# Nanobody substitutions against an HPt domain

The target was an HPt domain-containing protein from Pseudomonadota.

Target sequence: MARGEETNPVHSGGIEPALAFALADGMVELTRMLSDLAFDLASDPATLRRHMHGLQAVDRITQAQLAMAEVLRSADSSEARLAAITLDGLAQDLATKLHGYRNVPVSDQN

Starting nanobody, numbered sequentially along the chain: QVQLQESGGGLVQTGGSLRLSCKASGRTFSTFLTAWSRQAPGKQREFVASILVSFGVTYYSGSVKGRFTVSRDNAKETVYLQMNDLKPEDSAVYYCAALSSGSVIEDIDEYDYWGRGTQVTVSS

Co-folded model of the target and the binder:
């Protein structure tokens, strides 16, 4: 559908910076909601013990969401953005996905 | 890998106060709980206090509850232990430890990462 001279500037130029910041803000708000839930549940030691693995998953989700929000806010190159991620599992996963998408011609991605 | 470094230990009189710091660094999902433990000569290590790093929920052993406060500063990646009304029985090497997955809060033997420790000595 989209093409080179057809390259819709928005489509071929990537995400609009204003939208990226709005998405980052949305991710931070979701993180805050999850953190409030986790705080309430973990305040009861019996609940924490019973649901330790689930609360650890929420912790990983919230940290990953904050890291991705920072990537969306960054003006740096894709490589510099990923290098700044301190969550090694997330950094590796995103790097793998980025590499995978870069190996698919743009015309085929439409 | 999480790396932990304690500071703030020293000599203090009975009834005094100290604040310990535990600086965490590293790239990992592994820091779920950060805990303080202590070990006095000839005794086993014992749990002191812990905090869920992302959520700020705190837990205390009975022996320190009401006197010690654990807190954190996310910007500095640091967890603190404020120790008030110190007693000679609080004298020990204090260790910072981090738990990444699947353990009981008070089972310090199952924590994944440990600092080198900082000595606290409370004189009579």

Nothing was measured in a lab: every structure was predicted, and every effect was judged by computation.

## Trial 1: Y59N/S100Q

Y59N/S100Q left computed binding essentially unchanged and was not kept. In the binder's CDR2, Y59 had hydrogen-bonded to the backbone of target A42 and packed against target L48, whereas the shorter asparagine only grazed that patch. In CDR3, Q100 found no stable contact. The pose shifted, and new contacts may have compensated: binder L52 met target L48, while binder S101 and S103 hydrogen-bonded to target D59 and Q56, respectively.

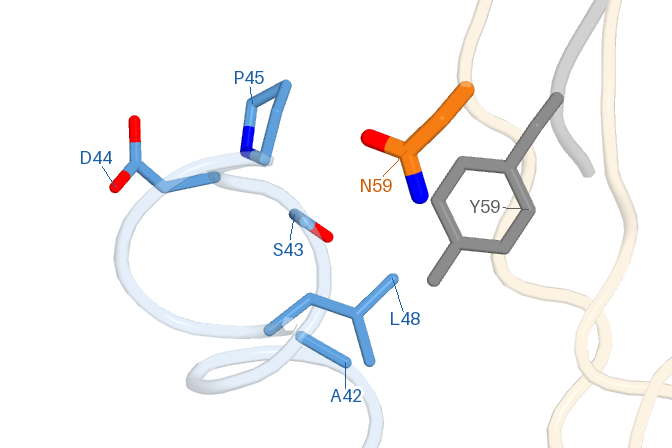
Y59N near target A42, P45 and L48, with the old side chain gray, the new one orange and target residues blue. Only one of the repeated predictions is pictured each time, with dashes for its possible hydrogen bonds; the description keeps to bonds found in a majority of the models.

## Trial 2: R27H/F55H

With R27H/F55H, the modelled interaction got weaker, and the starting nanobody remained the working design. R27 in CDR1 had only brushed the target around T86, but F55 in CDR2 had rested against target S35, A38, V58 and D59. Histidine's smaller, more polar ring may have suited that partly nonpolar helical surface less well, although the variant gave no reliable pose to inspect.

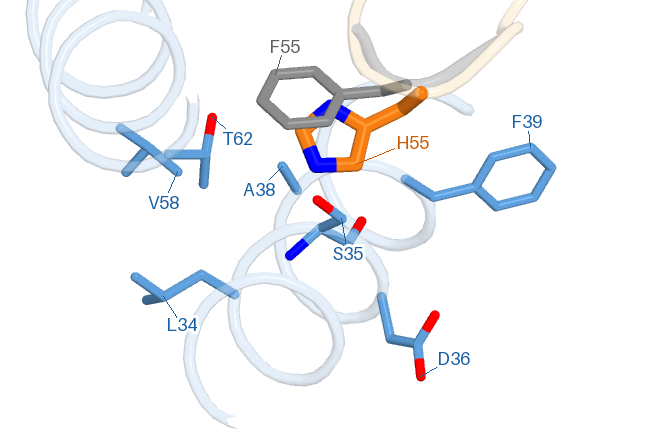
F55H, superimposed on the earlier pose, near target S35, A38 and V58.

## Trial 3: G56I

G56I was predicted to weaken binding and was dropped. This CDR2 glycine had lain at the edge of target F39, and the variant could not be placed with confidence. A branched side chain may have crowded the site or restricted a backbone conformation that glycine allowed.

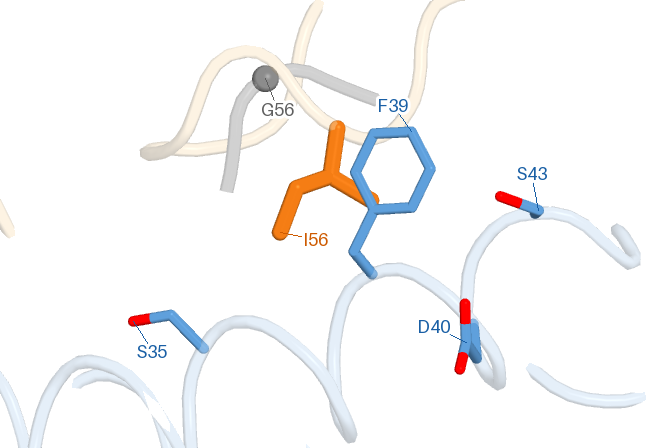
G56I, superimposed on the earlier pose, near target F39, D40 and S43.

## Trial 4: F32Y/V104I

The calculation disfavored F32Y/V104I, so neither substitution was kept. F32 in CDR1 had packed against target L48, M52, L55, Q56 and D59, while V104 in CDR3 had scarcely reached target M52. Burying a hydroxyl among leucine and methionine side chains could have been costly, but the pose was uncertain and V104I may have contributed.

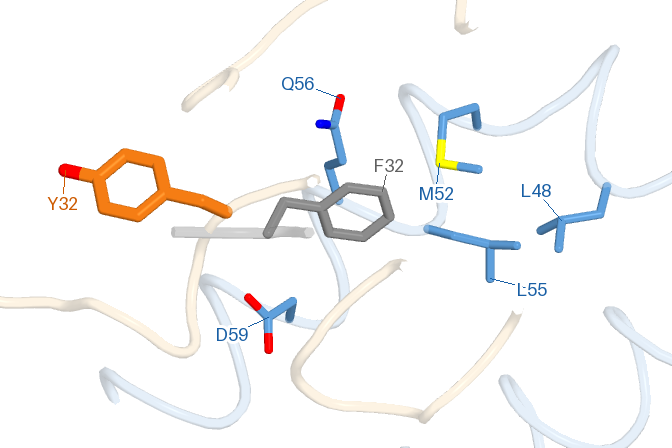
F32Y near target L48, M52, L55, Q56 and D59.

## Trial 5: S100R

Computed binding went up with S100R, which became the working design. The CDR3 serine had only grazed target Q56, and the arginine made no lasting contact with the target. The contacts therefore did not explain the gain.

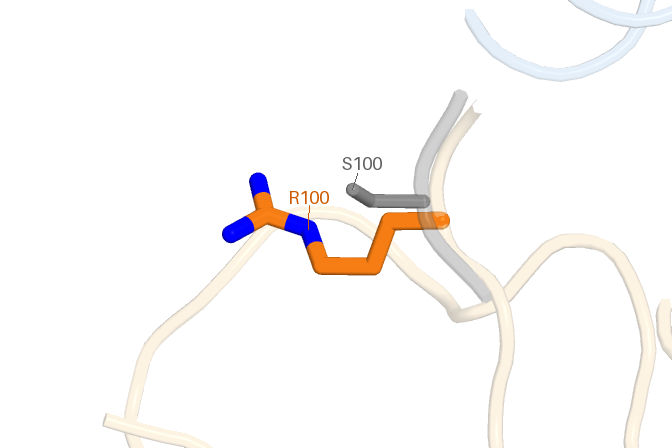
S100R, with no target residue close enough to be drawn.

## Trial 6: S54V/F55I

S54V/F55I was predicted to weaken binding sharply and was discarded. Binder S54 had hydrogen-bonded to target D59, which a valine side chain cannot do. Beside it, isoleucine replaced the flat ring that had covered target A38 and V58. No dependable pose emerged, and either loss could have been responsible.

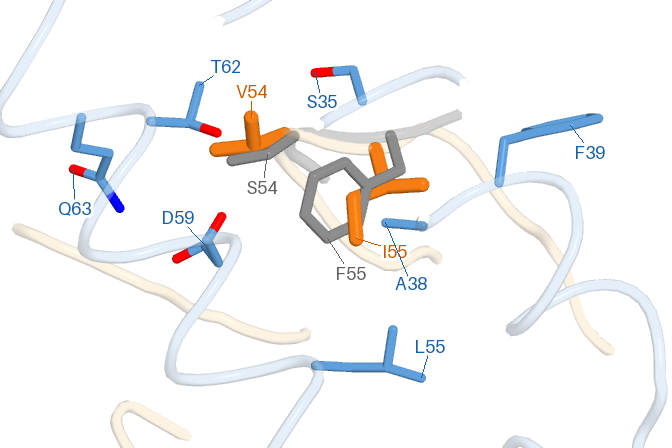
S54V/F55I near target S35, A38, D59 and Q63.

## Trial 7: T31I/V57R

T31I/V57R was favored by the calculation, and both substitutions entered the working design. Position 31 in CDR1 barely reached target D59 before or after. In CDR2, V57 had packed against target F39 and A42. Arginine kept that packing, extended it to target S43 and hydrogen-bonded to the backbone of F39.

Nearby, binder L52 gained contact with target L48 as binder I105 lost it, and binder Y59 reached target D44 and P45. Arginine's long nonpolar stem and polar tip offered a plausible explanation for the gain, though V57R was not tested alone.

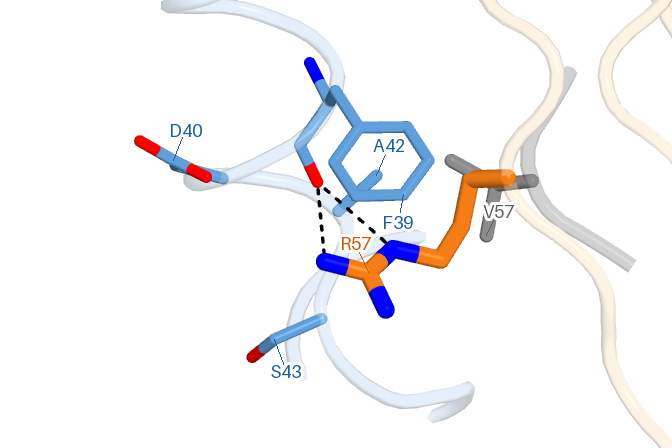
V57R near target F39, D40, A42 and S43.

## Trial 8: R27W/S101T

Computed binding went down with R27W/S101T, and the pair was set aside. In the working design, binder R27 had formed a salt bridge with target D88; the uncharged tryptophan held no steady contact. Position 101 in CDR3 stayed marginal. Binder S103 also lost its backbone hydrogen bond to target Q56. A new hydrogen bond from binder S54 to target Q63 apparently did not offset these losses.

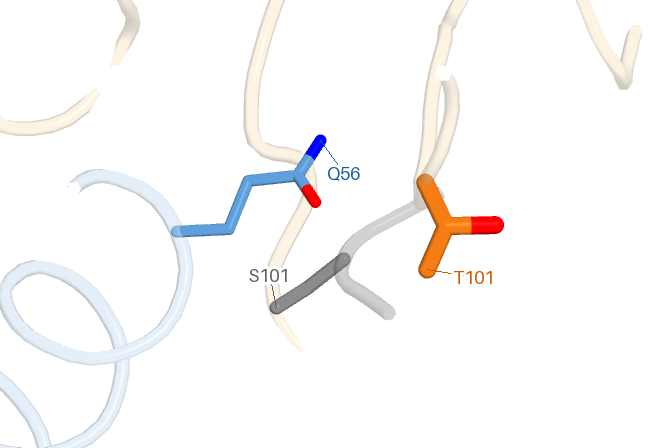
S101T near target Q56, with the earlier binder superimposed on the new pose.

## Trial 9: I31Y/F55I

After I31Y/F55I, the modelled interaction was much weaker, and the working design stood. Binder I31 had only skimmed target D59, whereas F55 had packed closely on the helices. The variant had no trustworthy pose. F55I had now accompanied large predicted losses with different partners, suggesting that a branched aliphatic group could not stand in for the ring.

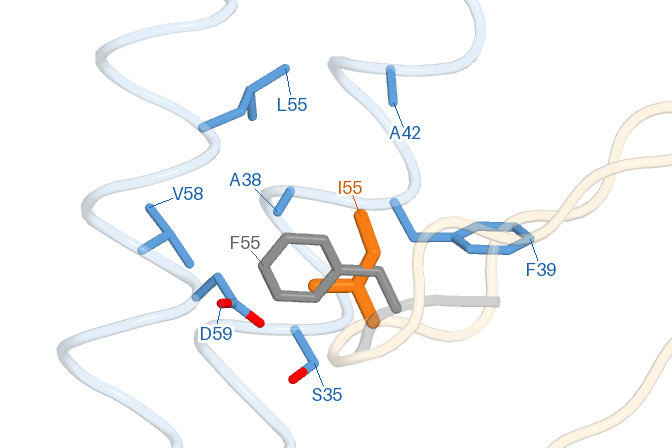
F55I near target S35, A38, V58 and D59.

## Trial 10: F55L/Y59L

The calculation strongly disfavored F55L/Y59L, which was not carried forward. It removed both CDR2 aromatic rings, including the tyrosine that had bonded to the backbone of target A42 and lain against D44, P45 and L48. Leucine is hydrophobic but offers neither a flat face nor a hydroxyl. With the pose unresolved, the cost could not be divided between the positions.

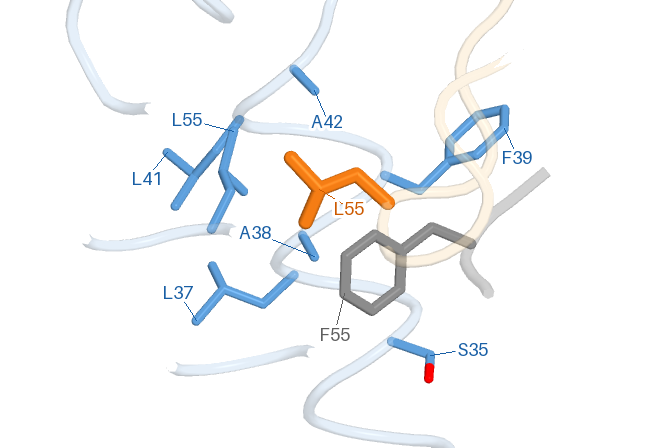
F55L, superimposed on the earlier pose, near target S35, A38 and F39.

## Trial 11: R27F/F29L

R27F/F29L sent computed binding steeply down and was dropped. Binder R27 had paired with target D88, while F29 had packed against target T86 and L87 and made a backbone hydrogen bond to Q63. Losing a charge and a ring together may have loosened CDR1 from this target loop, but no reliable pose showed how.

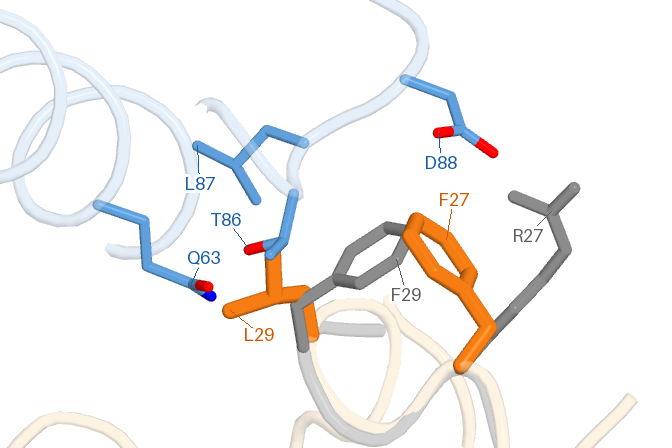
R27F/F29L, superimposed on the earlier pose, near target Q63, T86, L87 and D88.

## Trial 12: L52Y/S101H

For L52Y/S101H, the modelled interaction became far weaker, so the working design was retained. L52 in CDR2 had packed against target L48, and binder S101 had lightly touched target Q56, D59 and R60. Both substitutions introduced rings that may have been hard to accommodate, although the complex was too uncertain to confirm crowding.

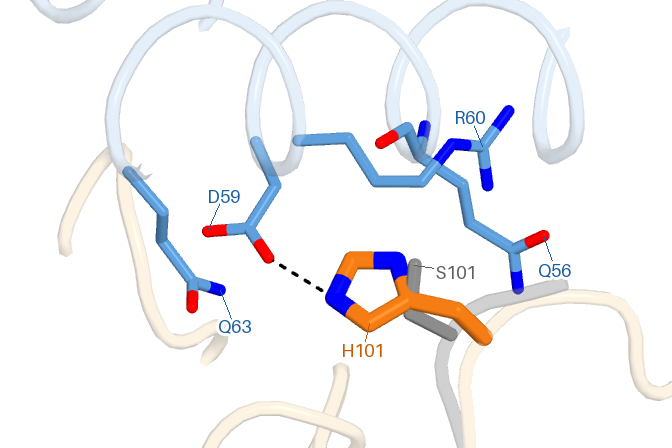
S101H near target Q56, D59, R60 and Q63.

## Trial 13: F29H/S103D

F29H/S103D made little difference to computed binding and was not adopted. Binder H29 still packed against target T86 and L87, though the backbone hydrogen bond to Q63 disappeared. In CDR3, D103 preserved the backbone hydrogen bond to target Q56, a contact that needs no particular side chain. A more polar ring thus seemed tolerable at position 29.

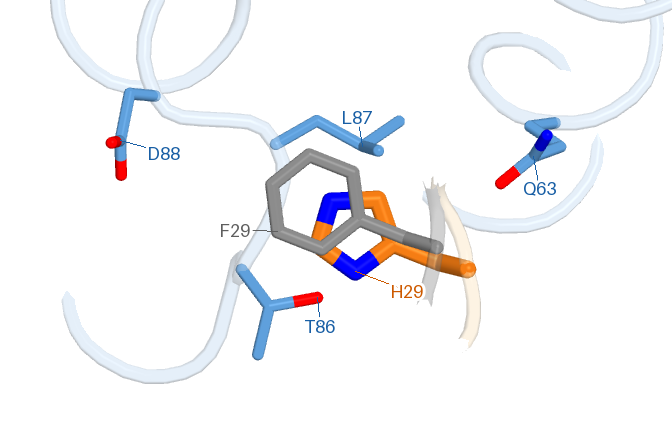
F29H near target Q63, T86, L87 and D88.

## Trial 14: F55D/G56P

F55D/G56P was heavily disfavored by the calculation and was discarded. Aspartate put a negative charge where the binder's ring had packed against target V58 and the acidic D59. Proline constrained the neighboring backbone beside target F39. Either could have disrupted CDR2, and no convincing pose was found.

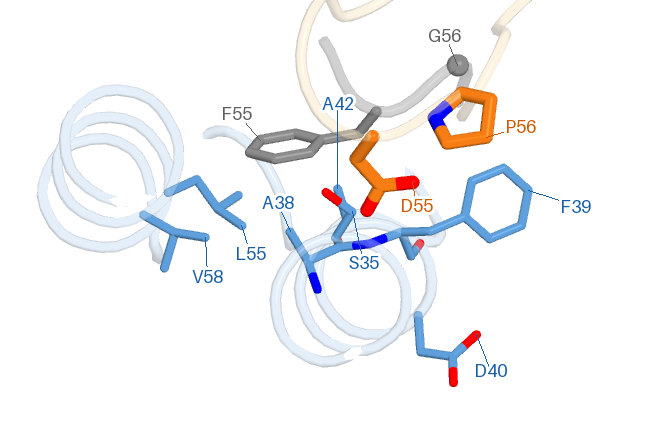
F55D/G56P, superimposed on the earlier pose, near target A38, F39 and V58.

## Trial 15: R100G/E106D

R100G/E106D was predicted to strengthen binding and became the working design. Binder R100 had hardly touched target Q56, but glycine made a backbone hydrogen bond to it. Binder E106 had by then no steady contact, whereas the shorter aspartate packed against target H53.

Binder S101 also settled against target D59 and made a backbone hydrogen bond to R60, and binder S54 bonded to target Q63. In exchange, binder S103 lost its bond to target Q56, and binder F29 and F32 lost packing on target L87 and M52, respectively. Glycine may have let CDR3 seat differently, but its effect was not separated from that of E106D.

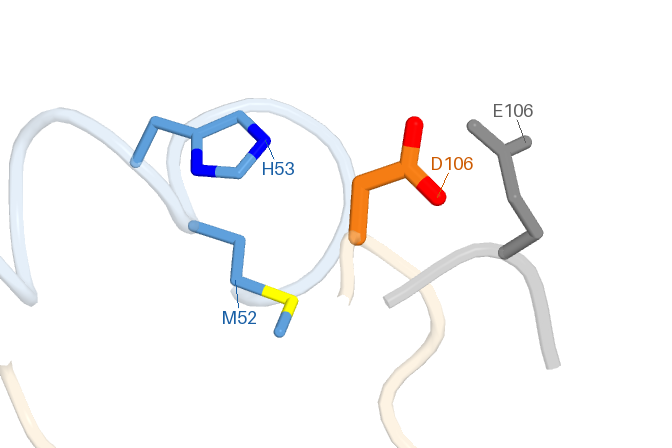
E106D near target M52 and H53, with the earlier binder superimposed on the new pose.

## Trial 16: R27Y

Computed binding held roughly level with R27Y, and arginine was kept. In this working design, binder R27 had packed against target T86 instead of pairing with D88. Tyrosine only brushed T86, and binder S101 lost a hydrogen bond to target D59. The arginine therefore appeared dispensable in this setting.

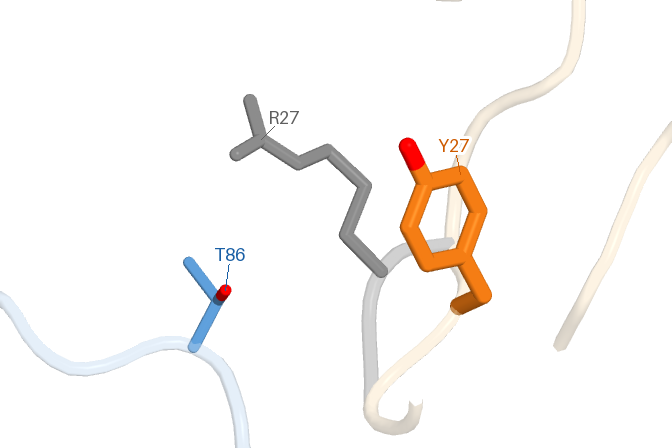
R27Y near target T86.

## Trial 17: S54R/S101N

With S54R/S101N, the modelled interaction got stronger, and both substitutions were kept. Binder S54 had hydrogen-bonded to target D59 and Q63; arginine formed a salt bridge with D59 and packed against Q63. Binder N101 preserved the serine's hydrogen bonds and packing at target D59 and R60.

Binder F29 regained its contacts with target Q63 and L87, and binder F32 returned to target M52, while binder I108 lost packing on target R49. The new charge pair was a likely contributor, although neither substitution was tested alone.

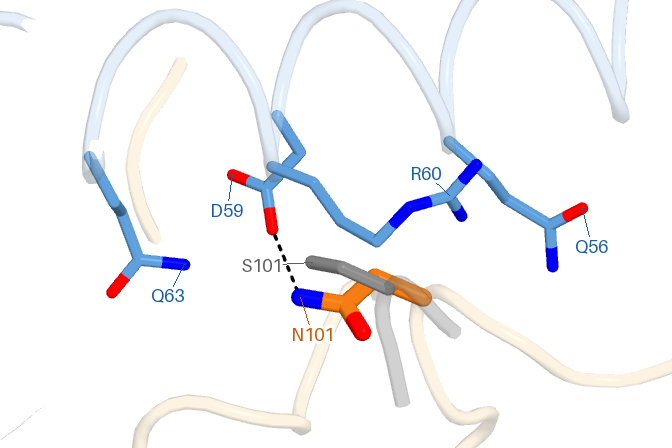
S101N near target Q56, D59, R60 and Q63.

## The resulting design

The best design overall carried T31I/S54R/V57R/S100G/S101N/E106D relative to the start. Its computed binding was far stronger, and its interface was predicted with confidence.

Final sequence: QVQLQESGGGLVQTGGSLRLSCKASGRTFSIFLTAWSRQAPGKQREFVASILVRFGRTYYSGSVKGRFTVSRDNAKETVYLQMNDLKPEDSAVYYCAALGNGSVIDDIDEYDYWGRGTQVTVSS

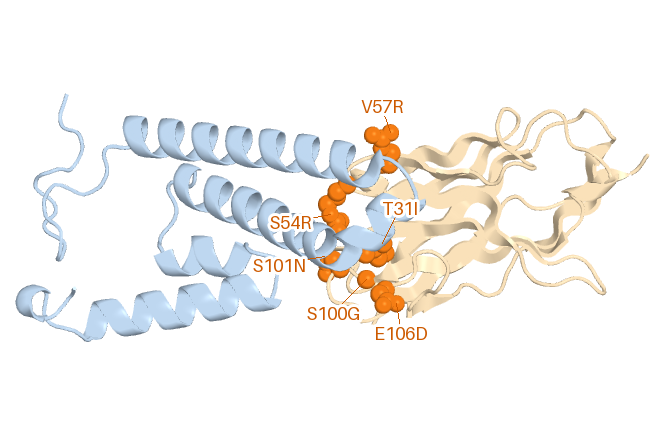
The final complex, with the target pale blue, the binder pale orange and side chains differing from the start shown as orange spheres.

## What this target wants from a binder

The predictions favored an aromatic core on the target's helices. Binder F32 covered target L48, M52 and L55, binder F55 covered target A38 and V58, and binder Y59 bonded to the backbone of target A42. Binder L52, L99 and I108 added nonpolar packing around target L48 and M52. Every variant lacking F55 had weaker computed binding, though each carried another substitution.

Around this core, the calculation favored polar groups with matching partners: arginine at binder position 54 against target D59, arginine at 57 reaching the backbone of target F39, and a small polar residue at 101 beside target D59 and R60. Glycine at 100 and aspartate at 106 were favored together. Binder D107 and R27 made salt bridges with target R49 and D88, respectively, although R27 appeared replaceable. A ring at binder position 29, phenylalanine or histidine, suited the target's T86 and L87.

The predictions argued against replacing binder F55 or G56. More tentatively, because the substitutions came in pairs, they discouraged a hydroxyl on the ring at 32, a nonpolar side chain at 54, and rings at 52 and 101.